Designing a minibinder against 4a-hydroxytetrahydrobiopterin dehydratase

The surface this binder covers is one face of a helix plus the exposed edge of a neighbouring β-strand, on 4a-hydroxytetrahydrobiopterin dehydratase from Alphaproteobacteria. The helix offers aromatic and aliphatic side chains with charged ones among them, and the strand offers backbone hydrogen bonds.

Target sequence: MAIAGWREENNAYVRDFKFADFSEAFAFLTRVAMLCEAHDHHAEITNIYNRVTLRLTTHDNGGISQRDEKLGNAINLLI

The binder has 68 residues, forming a short strand and three helices.

Starting design: DPEEELAFTFYASIPAIKKAIERNFSISQLKRVAELLKEQLKSEKNPEARKLLRKFIRYIERQIAKKQ

Predicted starting complex, target first:
Amino acid sequence: MAIAGWREENNAYVRDFKFADFSEAFAFLTRVAMLCEAHDHHAEITNIYNRVTLRLTTHDNGGISQRDEKLGNAINLLI
Amino acid sequence: DPEEELAFTFYASIPAIKKAIERNFSISQLKRVAELLKEQLKSEKNPEARKLLRKFIRYIERQIAKKQ
């Protein structure tokens, strides 16, 4: 399984994003949260001002699953 | 470091985003987020996505009113 723009790290897909400022990063995170609810699947978010790191994994699976790939592809469409 | 003052980690959900807004955002930050989401709404064609965007924009506007 692979998602364009994401790296595999410790049984998760990880991607870093950089925005012009905090408000732009947070608007993106709001859209990510909407996708997470729509897919019934969650991303772990780390946000430091204008920078965002998203980590996708499936805890029930002990690692990456197809749900992570589907959510990651949906997130890619937001950018 | 200003960047570290706005740092947080959480699992993405609408309730978690709302909690972050209630705890950490200034009026100016909220106004800018609302403007950005309104711009996204102008070009969004998916009916369900439009509904969620409008609903969340109204929530942000209520938070701005509370802080004034």

All structures and binding effects here come from computation, not experiment. Each step mutates the template, meaning the best design so far, and is compared with it.

1. F8I comes out ahead in the prediction and becomes the template. On the binder's strand, Phe8 only grazes target Ile45 and Thr46, whereas Ile8 forms a backbone hydrogen bond with target Asn47. A β-branched residue favors an extended backbone, which may help the strands pair.

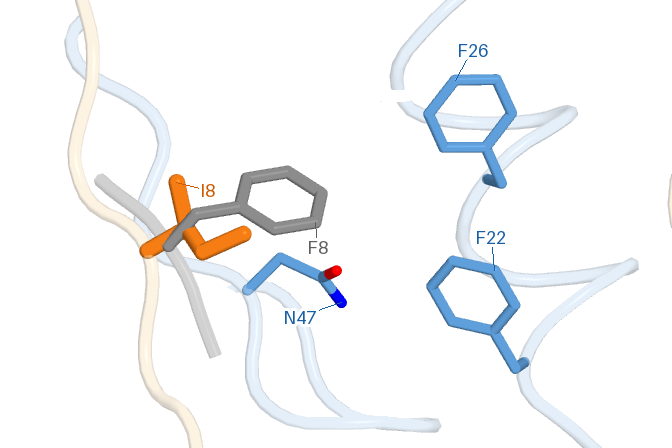
F8I beside target Phe22, Phe26 and Asn47, with the old side chain gray, the new one orange and target residues blue. These views use one predicted model apiece and draw its polar contacts as dashes; the text follows the consensus of the predictions, so the two can differ.

2. I17E, R32N, S43Q and E44W together fall far behind, and the variant cannot be placed reliably on the target. In the template, Ile17 lies against target Phe26, Leu29, Thr30 and Ala33, while binder Arg32 and Glu44 form salt bridges. Putting a carboxylate into that largely nonpolar patch while removing the bridges is plausibly costly, though the effects cannot be separated.

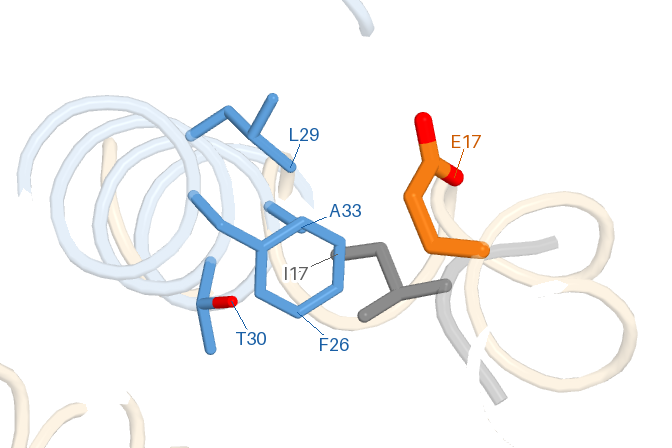
I17E laid onto the template's pose, with target Phe26, Leu29, Thr30 and Ala33.

3. I8L with F25L moves ahead, and both are kept. Binder Leu8 preserves the backbone bond to target Asn47, so β-branching is not required there. In the loop after the binder's first helix, Leu25 covers target Phe22 and Phe26, as phenylalanine did. Binder Ile14 gains contact with target Ala33 and Glu37, suggesting a subtly better fit.

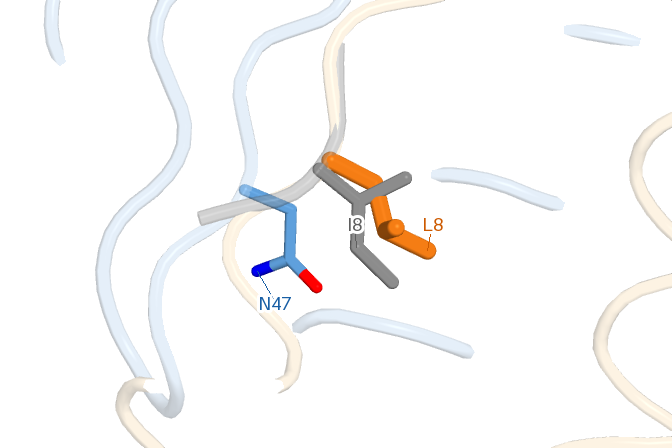
I8L next to target Asn47.

4. The prediction puts A12G, Q29R, R32K and L36N far behind. Just past the binder's strand, Gly12 keeps the backbone bonds but lacks the methyl that nestles among target Ala33, Cys36, Ala43 and Ile45. In the second helix, binder Lys32 loses arginine's salt bridges to target Asp21 and Glu24. Either loss could matter.

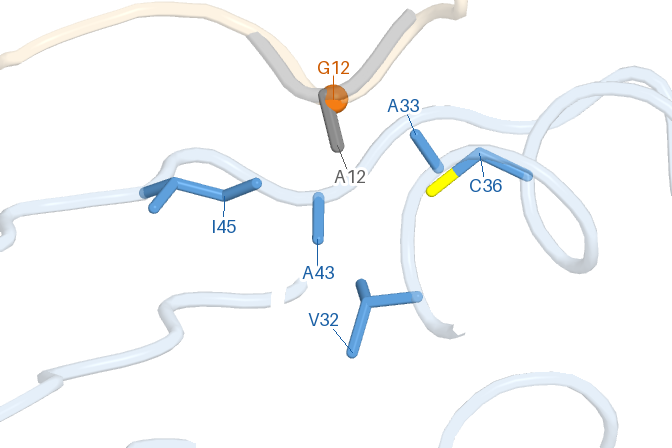
A12G among target Val32, Ala33, Cys36, Ala43 and Ile45.

5. E3D comes out level, so the template stays. Neither acid holds a steady contact with the target from this spot near the binder's N-terminus, which fits the indifference to side-chain length.

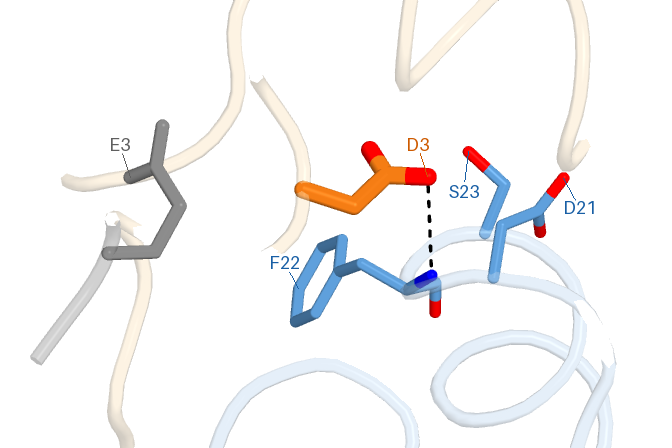
E3D near target Asp21, Phe22 and Ser23, with the old binder laid onto the new pose.

6. E4K, A7Q, A49M and L52Y come out ahead and all enter the template. Binder Lys4 reaches target Tyr49, and Gln7 sits more firmly against target Ile48. In the binder's third helix, Met49 meets target Met34 and Leu35 where alanine had no lasting contact, and Tyr52 extends from target Met34 to Glu37. The wider coverage probably outweighs a lost salt bridge between binder Glu44 and target Arg31.

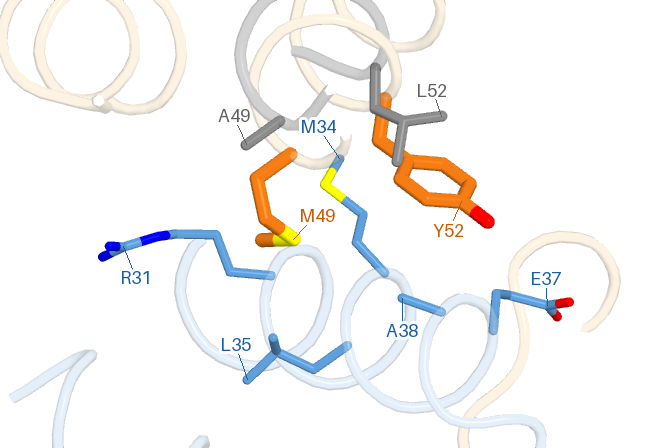
L52Y and A49M with target Arg31, Met34, Leu35, Glu37 and Ala38.

7. A12E plus L36K ends up behind. Binder Glu12 gives up alanine's niche and its backbone bond to target Ala43, merely brushing target His42. Binder Lys36 gains a salt bridge to target Glu24, yet the pair still trails. The niche likely suits a large, charged side chain poorly.

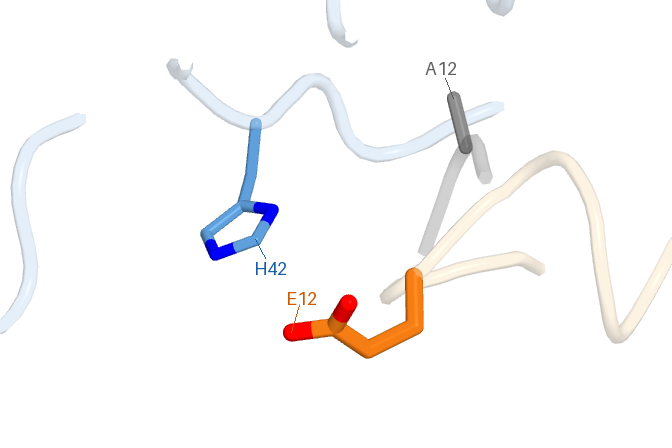
A12E beside target His42, with the old binder laid onto the new pose.

8. With I17L and L25N, the design drops behind in the prediction. Binder Leu17 touches the same target residues as isoleucine, but Asn25 lets go of target Phe22 and Phe26. Uncovering those rings is the likelier cause, although neither mutation is tested alone.

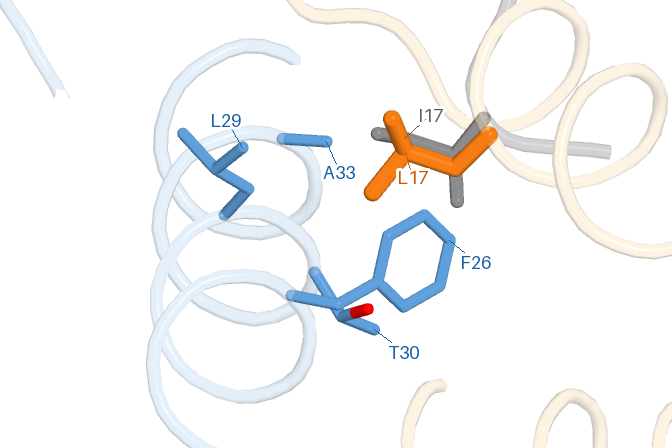
I17L against target Phe26, Leu29, Thr30 and Ala33.

9. R32K and E44M land far behind. Binder Glu44 hardly engages target Arg31 in this template, so methionine has little contact to lose. Binder Lys32 stays against target Ser23 but bridges neither Asp21 nor Glu24. This suggests that positive charge is not enough, and that arginine's broad guanidinium group is what spans the acids.

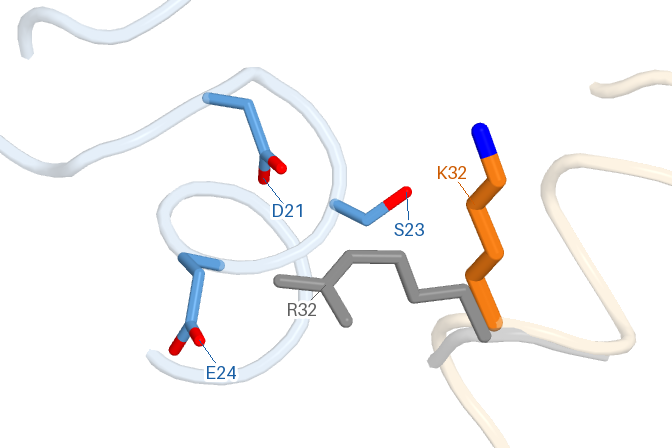
R32K with target Asp21, Ser23 and Glu24.

10. Q7A with Y11K ties with the template and is not kept. Binder Ala7 still touches target Ile48. Lys11 trades tyrosine's contact with target Glu44 and hydrogen bond to His59 for contact with His42, so these binder strand positions seem tolerant.

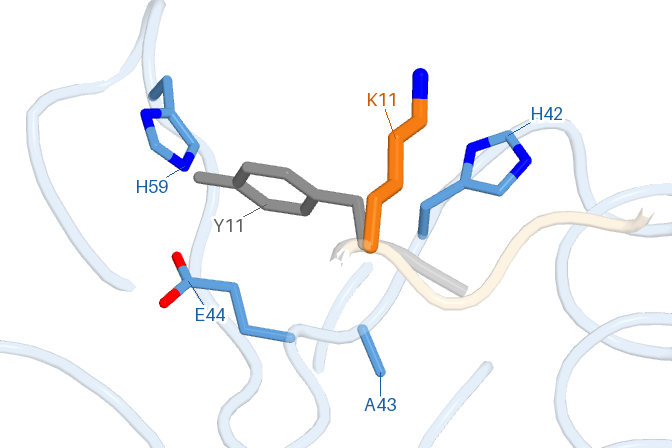
Y11K near target His42, Ala43, Glu44 and His59.

11. L6I and F56M pull ahead and are carried forward. Binder Ile6 retains contact with target Phe22 and the backbone bond to Tyr49, while Met56 in the third helix lies on target Thr30 and Met34, as phenylalanine did. These unchanged contacts do not explain the gain.

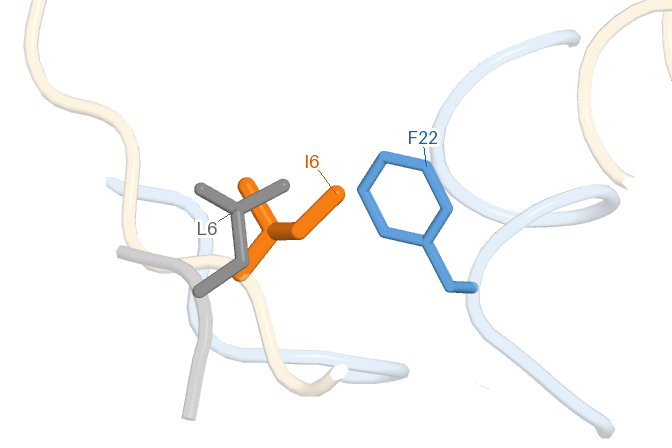
L6I beside target Phe22.

12. F10L and I14V leave the prediction about where it was, and the template stands. Binder Leu10 still pairs with and rests on target Ile45, and Val14 keeps the backbone hydrogen bond to target Glu37. Somewhat smaller hydrophobic residues apparently serve as well here.

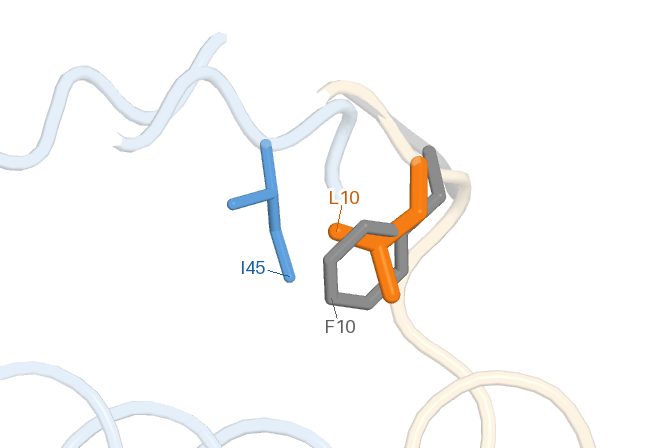
F10L against target Ile45.

13. A65K finishes even and is set aside. This position, late in the binder's third helix, has no stable contact with the target as either alanine or lysine.

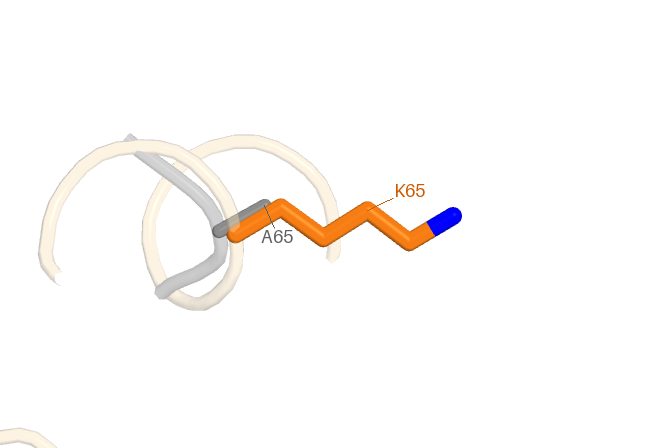
A65K, with no target residue close enough to draw.

14. L25F, R32V, L36K and E48P come out far behind, with no dependable binding pose. Valine cannot replace binder Arg32's salt bridges to target Asp21 and Glu24, and proline may disturb the third helix where binder Glu48 touches target Ala38. Without a pose, both explanations remain conjecture.

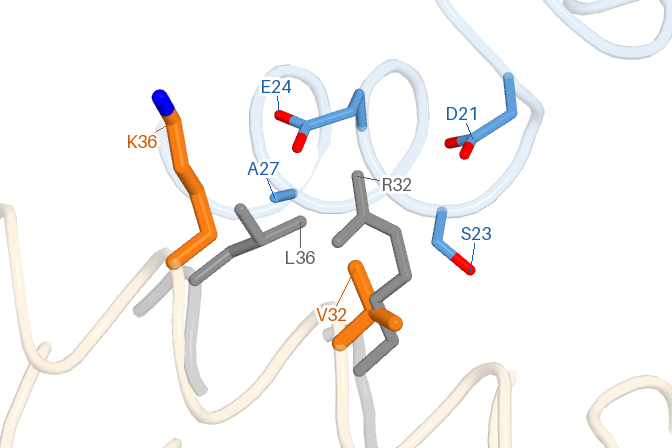
L36K and R32V with target Asp21, Ser23, Glu24 and Ala27.

15. L8M makes no real difference, so leucine stays. Binder Met8 loses contact with target Phe26 but keeps the backbone bond to Asn47. Isoleucine, leucine and methionine all support that pairing, which may matter more than the exact side chain.

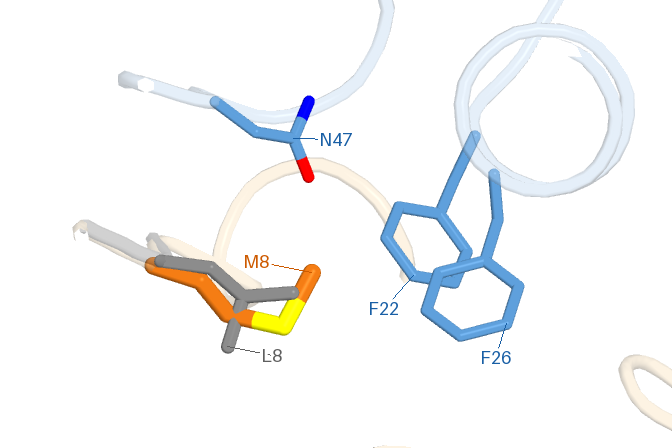
L8M near target Phe22, Phe26 and Asn47.

16. T9K, A12I, I14R and R32H put the design far behind. Binder Ile12 reaches additional target residues, Leu29 and Val32, and Arg14 forms a salt bridge with target Glu37. However, binder His32 hydrogen-bonds to target Ser23 instead of bridging Asp21 and Glu24. That loss, perhaps with crowding around binder position 12, seems to outweigh the added contacts.

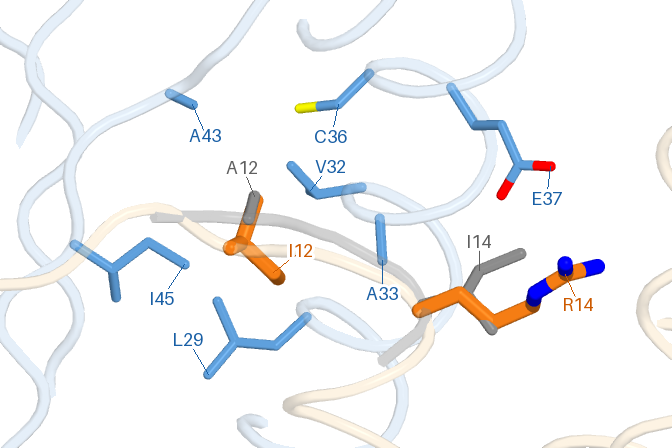
A12I and I14R with target Leu29, Val32, Cys36, Glu37 and Ile45.

17. T9K with A20I comes out ahead in the prediction, and both are kept. Binder Lys9, like threonine, only skims the target strand. In the binder's first helix, Ile20 meets target Phe26 as alanine did and may cover more of the ring, but the contacts do not settle which mutation helps.

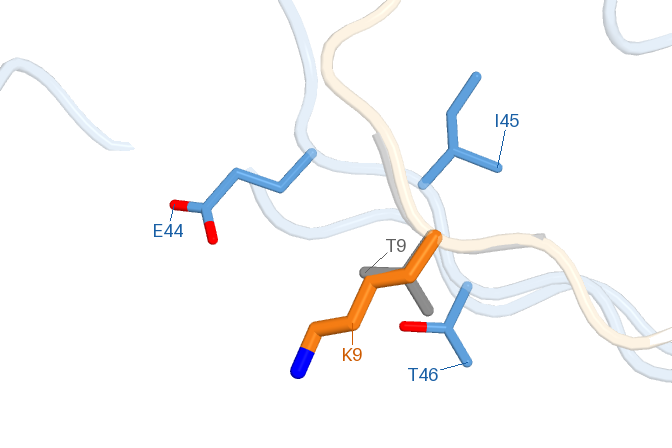
T9K alongside target Glu44, Ile45 and Thr46.

The design from step 17 is the best overall, far ahead of the start in the prediction and with a confidently modelled interface. It carries E4K, L6I, A7Q, F8L, T9K, A20I, F25L, A49M, L52Y and F56M.

Final design: DPEKEIQLKFYASIPAIKKIIERNLSISQLKRVAELLKEQLKSEKNPEMRKYLRKMIRYIERQIAKKQ

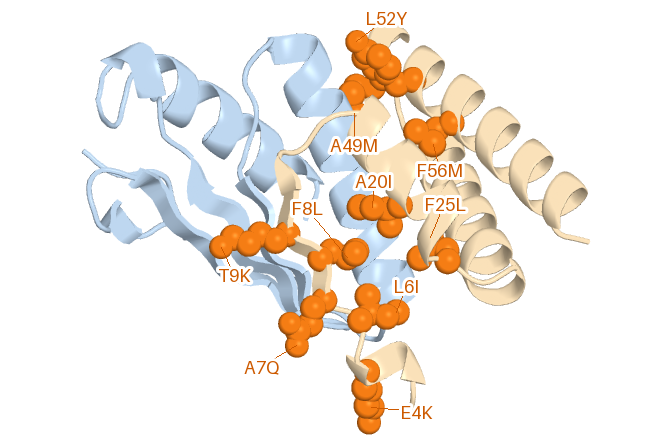
The final complex, with the target pale blue, the binder pale orange and side chains that differ from the start as orange spheres.

For this target, the predictions favor a binder that pairs along the strand edge and covers the helix with hydrophobic side chains. Binder positions 6, 8, 10 and 12 make backbone bonds to target Tyr49, Asn47, Ile45 and Ala43, respectively, with aliphatic residues favored at 6 and 8 and a small alanine at 12. Binder Ile17, Ile20, Ile21 and Leu25 surround target Phe26, while binder Met49, Tyr52, Leu53 and Met56 gather around target Met34.

The clearest polar preference is arginine at binder position 32, facing target Asp21 and Glu24. Every variant that replaces it comes out far behind, though always with other mutations present. With the same caveat, the predictions argue against glycine, bulk or charge at binder position 12, an acid at 17, and polar replacements for the leucines at 25 and 36. Binder positions 7, 11 and 65 appear to leave more freedom.